# Editing a minibinder against Nodulation protein L

The binder covered a patch of Nodulation protein L made up of the N-terminal helix, the end of a second helix, and neighbouring strands and loops. This surface mixed lysines and arginines with nonpolar side chains and exposed backbone.

Target sequence: MEKTQKQKMLAGELYDAGDAEIQADLVSACAWMVKYNASLGAAVQDRLSLLRERLARVGDGAVVRPPFHCDYGFNISLGSGVFLNYKCVILDVVGVSIGDKTQIGPGVQILTADHPRDSASREAGLEFGRPVRIGRNVWIGGGALILPGVTIGDDAVIGAGSVVTRDVGAGQTVVGNPAKPRPARPQASRGGQSRN

Starting minibinder, 77 residues: SWKEKLDEIMDNIDDDPEARKEFKEQLREGMKEGASDIDKDELAELAADLDAADDDNALFLVITMFRYLMRQAEKKQ

The two are predicted to dock like this:
């Protein structure tokens, strides 16, 4: 049995982005985003309910501050207590998972969408995705870019404005463009807070 | 529930081939449980993708596809 274009997309294979089913999913996601991004002043539980309408998983206590943008929404899994600050973008052509208690600064972009390097395939509209997996208790500084196929281990720290092109090991700190490891040192407690 | 088990597997994938082997067996068992709800051709392709999955990202894609197919089957009920 030959896969549909949507099945190819979800499997991380080359797919035709012009496919009618895929385009309908993008339109549906746009409609949801309009509603979600009008909800800044809504009660926390109402925003959580909106997230659960669209995302694959939303753990208890997860917060996503509008505005939020995604390709589909339904490939995004958020663990419990995850916090995404303003202006985050998740291009979820394939799966994106964010583990419990991970905190993500404003303007962070998580990209799974990729393009073939040959020009003929790009002109034909072919694309593919590589998943992004972010562990538990990660801190991602504002404005960071997380590139397709990256895995970030538990307890990692991503410096603000970093471009993460490669996997980050558990407990590692990376900074820069391209992001590179630096020795992690114990820091003074940041203090807990509720953000909404 | 199988959604909770898929979440647990998804959250615990690491770079360990022996752990990956165990997770693949758990996923095969889950596919048997869901077979009547998911289209047989789609399930067969998912099982083939599972067998071919030889790294953590490939396994993660199988997990997310399985979750998607279960959600689609629920909508048809």
């Amino acid at each position: 049995m030959e896969k549909t274009q949507k099945q190819k997309m979800l499997a991380g294979e080359l797919y035709d982005a012009g496919d009618a089913e895929i385009q309908a999913d993008l339109v549906s996601a746009c409609a949801w985003m309009v509603k979600y991004n009008a909800s800044l002043g809504a009660a926390v539980q109402d925003r959580l309910s909106l997230l659960r309408e669209r995302l694959a998983r939303v753990g208890d206590g997860a917060v996503v501050r509008p505005p939020f943008h995604c390709d589909y929404g339904f490939n995004i899994s958020l663990g419990s207590g995850v916090f995404l600050n303003y202006k985050c973008v998740i291009l979820d052509v394939v799966g994106v998972s964010i583990g419990d208690k991970t905190q993500i600064g404003p303007g962070v972009q998580i990209l799974t969408a990729d393009h073939p390097r040959d020009s003929a395939s790009r002109e034909a509209g072919l694309e593919f995705g590589r998943p992004v997996r972010i562990g538990r208790n990660v801190w991602i500084g504002g404005g960071a870019l997380i590139l397709p196929g990256v895995t970030i281990g538990d307890d990692a720290v991503i410096g603000a404005g970093s471009v993460v092109t490669r996997d980050v090991g558990a407990g590692q700190t990376v900074v820069g463009n391209p992001a590179k490891p630096r020795p992690a040192r114990p820091q003074a407690s940041r203090g807990g807070q509720s953000r909404n | 529930s199988w959604k909770e088990k898929l979440d647990e597997i998804m959250d615990n994938i690491d770079d360990d081939p022996e752990a990956r082997k165990e997770f693949k067996e758990q996923l095969r068992e889950g596919m048997k449980e869901g077979a009547s709800d998911i289209d047989k051709d789609e399930l067969a392709e998912l099982a083939a993708d599972l067998d071919a999955a030889d790294d953590d990202n490939a396994l993660f894609l199988v997990i997310t596809m399985f979750r998607y197919l279960m959600r689609q089957a629920e909508k048809k009920q």

All structures and effects on binding described here were predicted by a model, and none was measured in the laboratory.

At the start, binder helix 1 lay against target Arg57 and Ser97, and helix 3 met target Met1 and Lys3. Helix 4 ran across the patch, with its Phe60 resting on target Gly95, Val96, Ser97, Pro131 and Arg133. Each round made one edit to the working design, the best one so far, and was judged against it.

## Around the target's N-terminus

Round 1 made Y68R in helix 4, which was predicted to be very harmful. Binder Tyr68 had hydrogen-bonded to target Lys6 and packed against Lys6 and Leu10. With arginine there, the binder could not be placed with confidence. A positive charge probably suited neither the lysine nor the nonpolar leucine, and the starting design was kept.

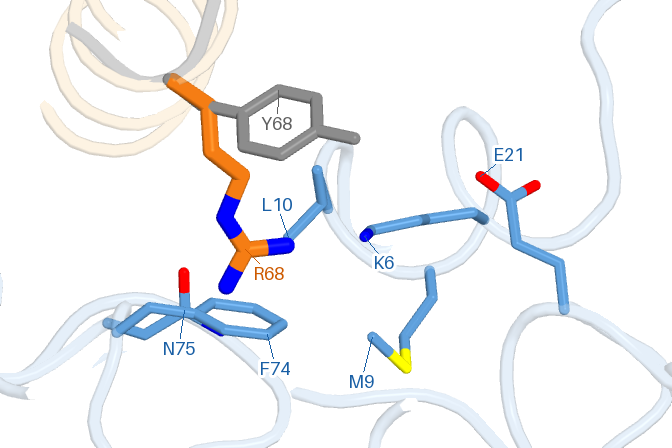
Y68R laid onto the earlier design's pose, with the old side chain in gray, the new one in orange, and target residues including Lys6, Leu10 and Phe74 in blue. These views use one predicted model apiece and draw its polar contacts as dashes; the text follows the consensus of the predictions, so the two can differ.

In round 2, D49W in helix 3 was far inferior by the score. Binder Asp49 had formed a salt bridge with target Lys3, although it also sat near the like charge of target Glu13. The tryptophan variant had no reliable docking position. Losing the ion pair, adding a bulky ring, or both may have outweighed any relief from repulsion.

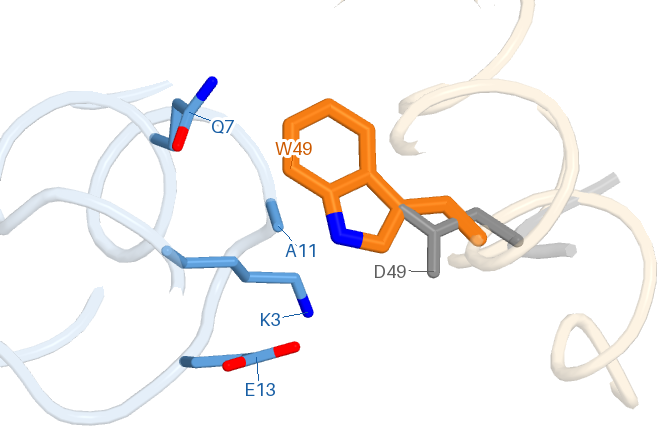
D49W with target Lys3, Gln7, Ala11 and Glu13.

Round 3 introduced E45L, one turn away on helix 3, and was far superior by the score. Binder Glu45 had lain against target Met1 and Lys3 without forming a salt bridge. Leucine touched the same residues, and binder Met65 gained contact with target Ala11. An uncharged side chain plausibly made a better neighbour for the methionine and the lysine's hydrocarbon stem, since shielding an unpaired carboxylate from water is costly. E45L was carried forward in the working design.

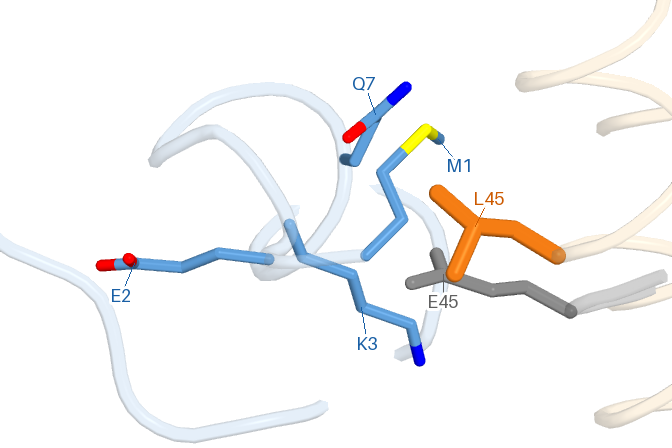
E45L with target Met1, Glu2, Lys3 and Gln7.

## The strand serines and the N-terminal patch

M10L in helix 1, the edit of round 4, was predicted to be harmful. Binder Met10 had packed against target Ser97, whereas leucine only grazed Ser97 and Arg57. A contact gained between binder Met65 and target Gln7 did not compensate. The shorter, branched leucine seemed unable to settle against the strand as flexible methionine had.

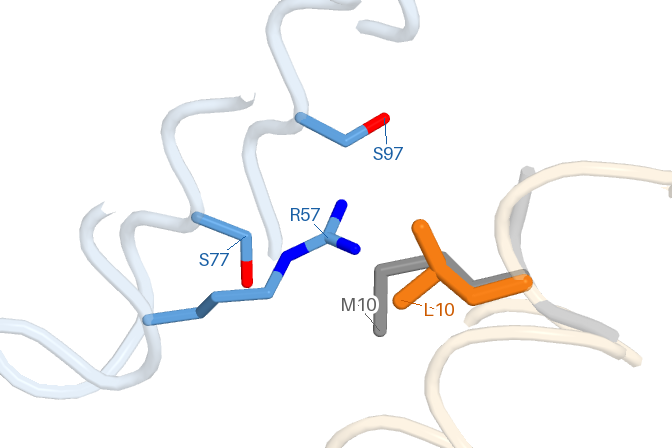
M10L with target Arg57, Ser77 and Ser97.

Round 5 tried L45V, predicted to be harmless but no improvement. Valine kept the contact with target Lys3 and exchanged Met1 for Gln7, while binder Asp41 also lost touch with Met1. A smaller nonpolar residue apparently served about as well, even with shifted contacts. Leu45 stayed in the working design.

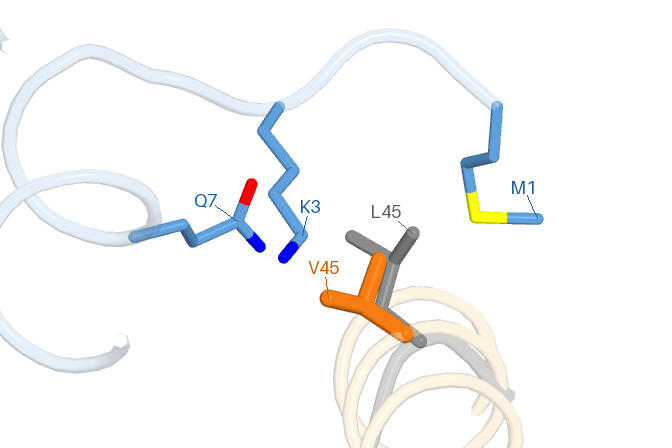
L45V with target Met1, Lys3 and Gln7.

In round 6, L45F came out about level by the score. The ring retained leucine's contacts with target Met1 and Lys3 and also reached Glu2 and Gln7. Elsewhere, binder Asn57 gained a hydrogen bond to the backbone of target Gly149. The broader contact brought no advantage, suggesting that replacing glutamate with something nonpolar mattered more than size. Leucine was retained.

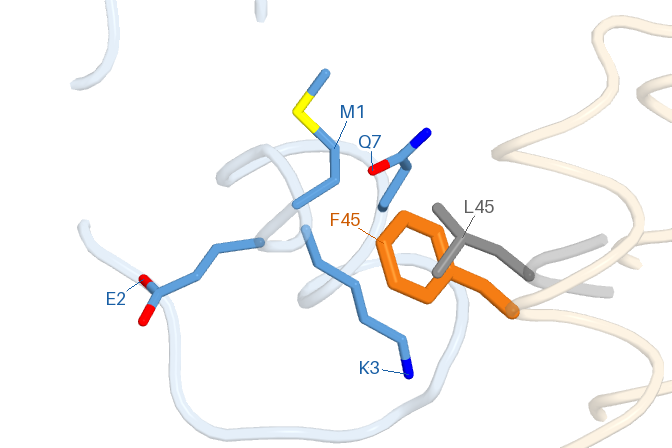
L45F with target Met1, Glu2, Lys3 and Gln7.

Round 7 removed a helix 4 side chain with M65G, and this was predicted to be harmless. Binder Met65 had covered target Leu10 and Ala11, while glycine made no consistent contact. Glycine also tends to destabilize helices, so the unchanged outcome implied that the methionine's packing had contributed little. The edit was not adopted.

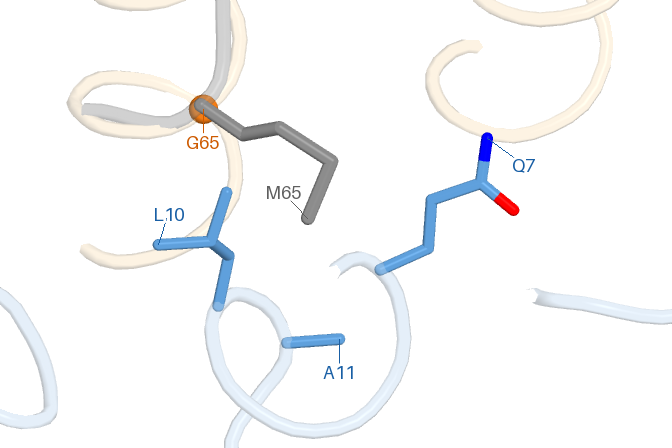
M65G with target Gln7, Leu10 and Ala11.

M10F, in round 8, was far inferior by the score. Phenylalanine touched target Ser97, as methionine had, and added Ser77, so lost contact did not explain the result. Taken with M10L, it suggested that this site favored a slender, flexible chain over a branch or a rigid ring.

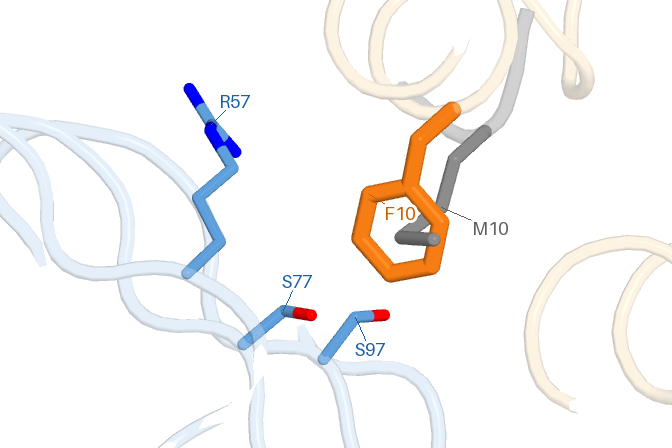
M10F with target Arg57, Ser77 and Ser97.

## Helices 3 and 4 along the start of the target chain

Round 9 repeated Y68R, now alongside E45L, and it was again predicted to be very harmful. In this working design, Tyr68 hydrogen-bonded to target Lys6 and nestled against Lys6, Leu10 and Phe74. Arginine once more left the binder's placement uncertain. The earlier gain on helix 3 evidently could not offset the change.

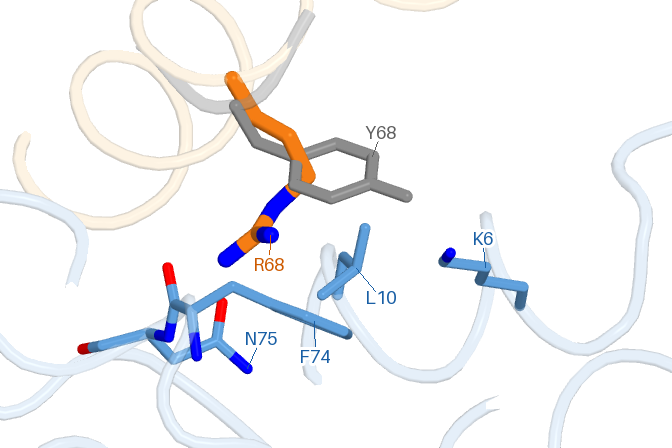
Y68R laid onto the earlier design's pose, with target Lys6, Leu10, Phe74 and Asn75.

In round 10, D41V in helix 3 was far inferior by the score. Binder Asp41 had simply touched target Met1, yet the valine variant gave no trustworthy model of the complex. That contact did not account for so large an effect. Valine's weak preference for helices, or a role for aspartate in the binder's own fold, may have contributed. The benefit of a nonpolar swap at position 45 did not extend to this neighbour.

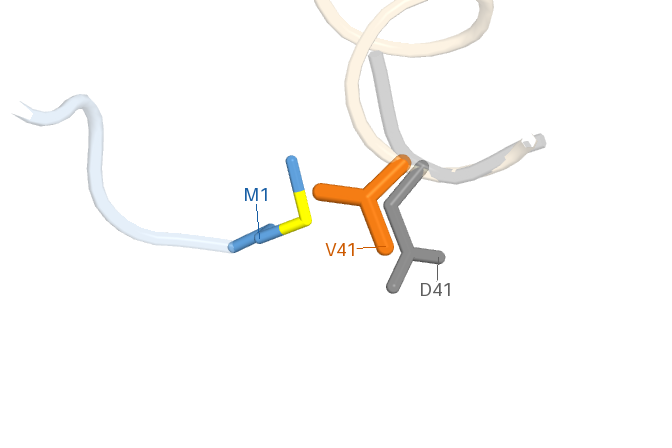
D41V laid onto the earlier design's pose, with target Met1.

Round 11 made M65R, which was predicted to be helpful. Arginine lay against target Leu10 and Ala11 just as methionine had, presumably through its hydrocarbon stem, while binder Phe60 lost contact with target Val96. No new salt bridge or hydrogen bond appeared, so the contacts left the gain unexplained. Since glycine had matched methionine, the benefit may have come from the charged, water-friendly tip rather than from packing. The working design now carried E45L/M65R.

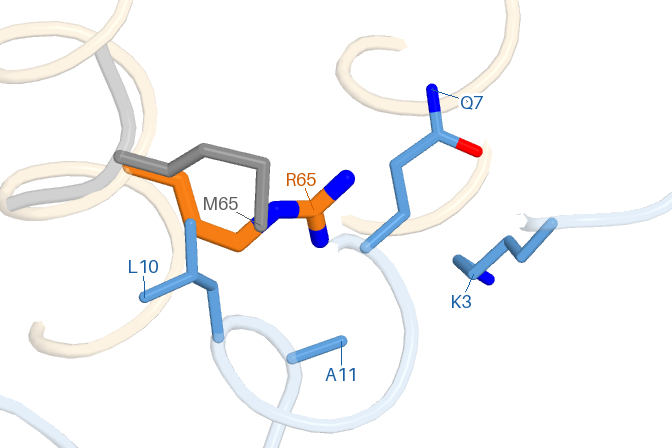
M65R with target Lys3, Gln7, Leu10 and Ala11.

## The target's loops

L61I in helix 4, tried in round 12, was about even by the score. Binder Leu61 had rested on target Val94 and Pro131. Isoleucine kept both and reached Ala11, and binder Phe60 regained target Val96. These nonpolar loop residues seemed to accept either isomer, and Leu61 remained.

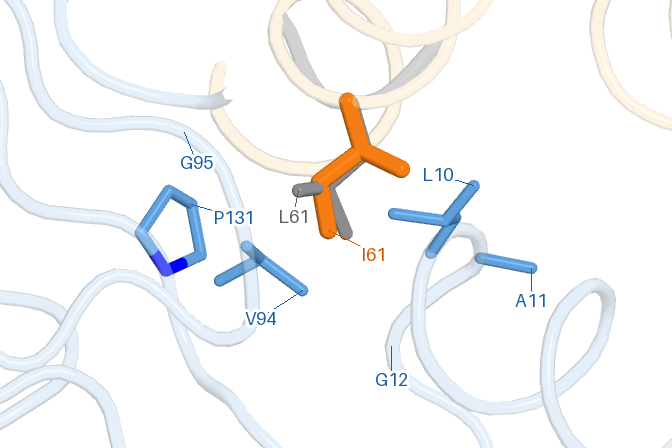
L61I with target residues including Ala11, Val94 and Pro131.

Round 13 reversed a helix 1 charge with D7R, an edit predicted to be very harmful. Binder Asp7 had packed against target Arg57 and formed a salt bridge with it. The new arginine still touched Arg57 but set positive charge against positive charge. Binder Arg67 also ended up near Arg57, and binder Arg71 gained contact with target Ala56. Turning attraction into repulsion was the likely cause of the decline.

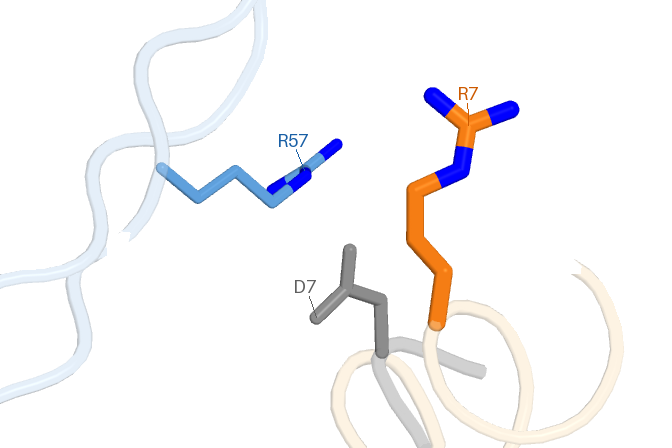
D7R with target Arg57.

The opposite reversal, R67E in helix 4, was far inferior by the score in round 14. Binder Arg67 had hydrogen-bonded to the backbone of target Ala56. Glutamate instead lay against target Arg57 and formed a salt bridge. Meanwhile binder Arg71 came to rest on Ala56 and lost its hydrogen bonds to the backbone of target Arg52 and Glu53. Arginine can donate hydrogen bonds to the free carbonyls at a helix end, which a carboxylate cannot do. The new ion pair apparently did not repay the loss of that network.

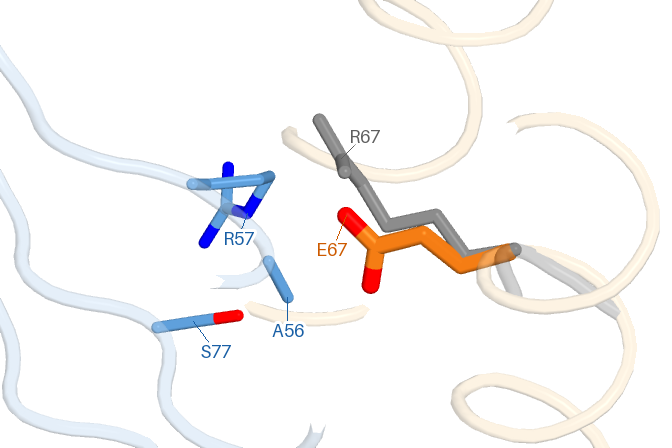
R67E with target Ala56, Arg57 and Ser77.

## The nonpolar surface under helix 4

In round 15, Y68D was predicted to be harmful. Aspartate only brushed target Lys6, Leu10 and Phe74, where tyrosine had packed, and the hydrogen bond to Lys6 disappeared. Binder Arg71 also lost its bonds to the backbone of target Arg52, Glu53 and Leu55. Although its charge complemented the lysine, aspartate was probably too short and too polar to fill the site.

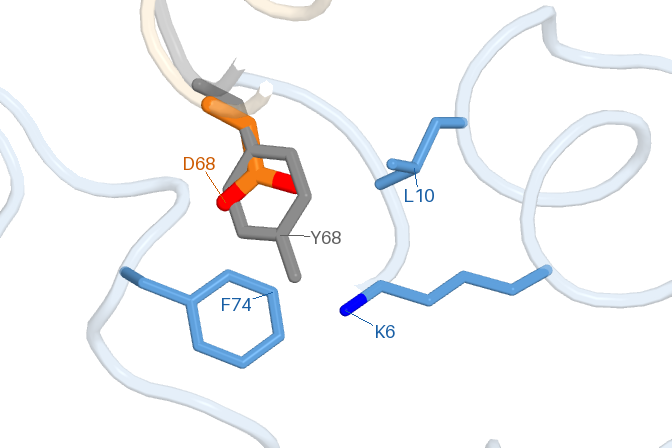
Y68D with target Lys6, Leu10 and Phe74.

Round 16 tested L61T, which was predicted to be harmless. Threonine gave up leucine's contacts with target Val94 and Pro131 and touched Ala11 instead. With both isoleucine and a smaller polar residue tolerated, packing from binder position 61 appeared to carry little of the interface. The working design was unchanged.

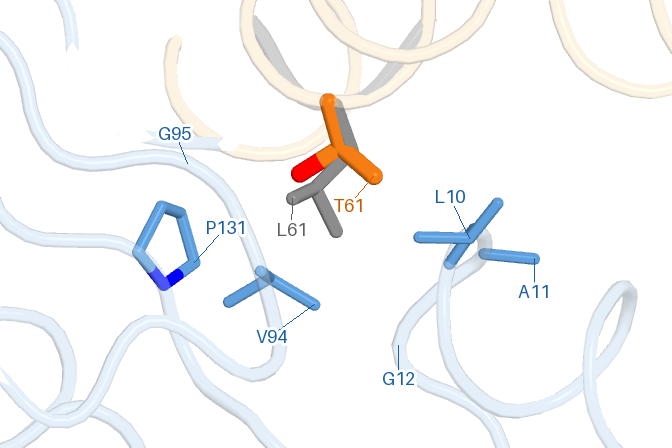
L61T with target residues including Ala11, Val94 and Pro131.

Y68L, in round 17, was on a par with the working design by the score and was not adopted. Leucine lost tyrosine's hydrogen bond and packing with target Lys6 but still covered Leu10 and Phe74, while binder Phe60 regained target Val96. Set beside the arginine and aspartate variants, this suggested that position 68 mainly needed an uncharged, hydrophobic body, and that the hydrogen bond was dispensable.

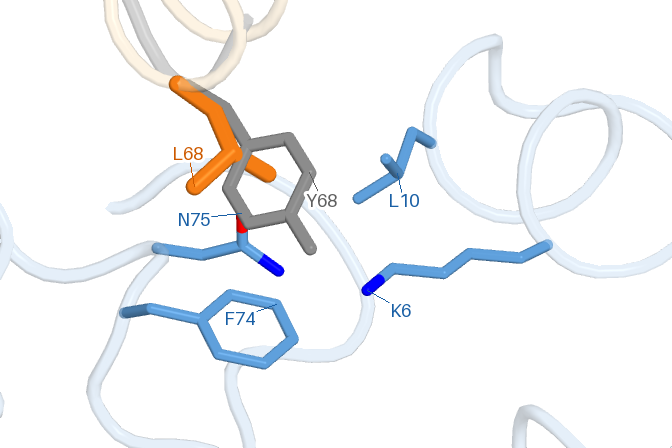
Y68L with target Lys6, Leu10, Phe74 and Asn75.

## The interface as a whole

The best design overall carried E45L/M65R. It was far superior to the start by the score, and its interface was predicted with confidence.

Final sequence: SWKEKLDEIMDNIDDDPEARKEFKEQLREGMKEGASDIDKDELALLAADLDAADDDNALFLVITRFRYLMRQAEKKQ

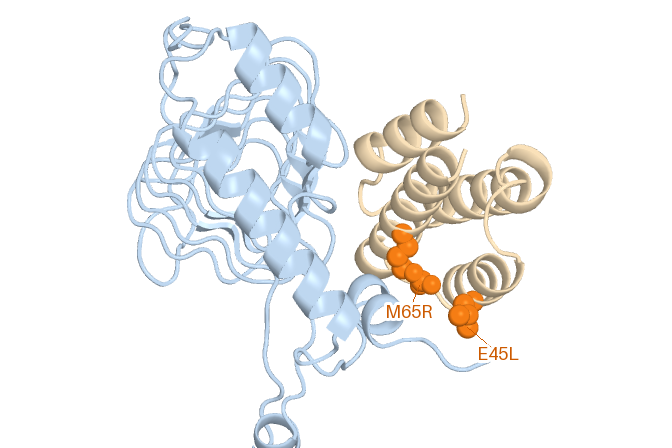
The whole final complex, with the target in pale blue, the binder in pale orange, and the side chains changed by E45L/M65R as orange spheres.

Near the target's N-terminus, the predictions favored nonpolar side chains at binder positions 45 and 68. Leucine, valine and phenylalanine all served at 45, against target Lys3. Tyrosine or leucine served at 68, over target Leu10 and Phe74, where charged residues of either sign were disfavored. Position 65 preferred arginine, for reasons the contacts did not reveal, and position 61 tolerated both replacements tried. Beside target Ser97, flexible methionine at position 10 outdid leucine and phenylalanine. Binder Phe60 and Asn57 also sat in the interface, against target Pro131 and Arg133, but were never edited, so their importance went untested.

Among the polar contacts, the predictions favored aspartate at binder position 7 facing target Arg57, and at position 49 facing target Lys3. They also favored keeping binder Asp41, and keeping Arg67, which joined Arg71 in bonding to the target backbone from Arg52 to Ala56. They argued against placing a positive charge at position 7, trading those backbone bonds for a salt bridge, or assuming that a larger side chain would help because it touched more of the target.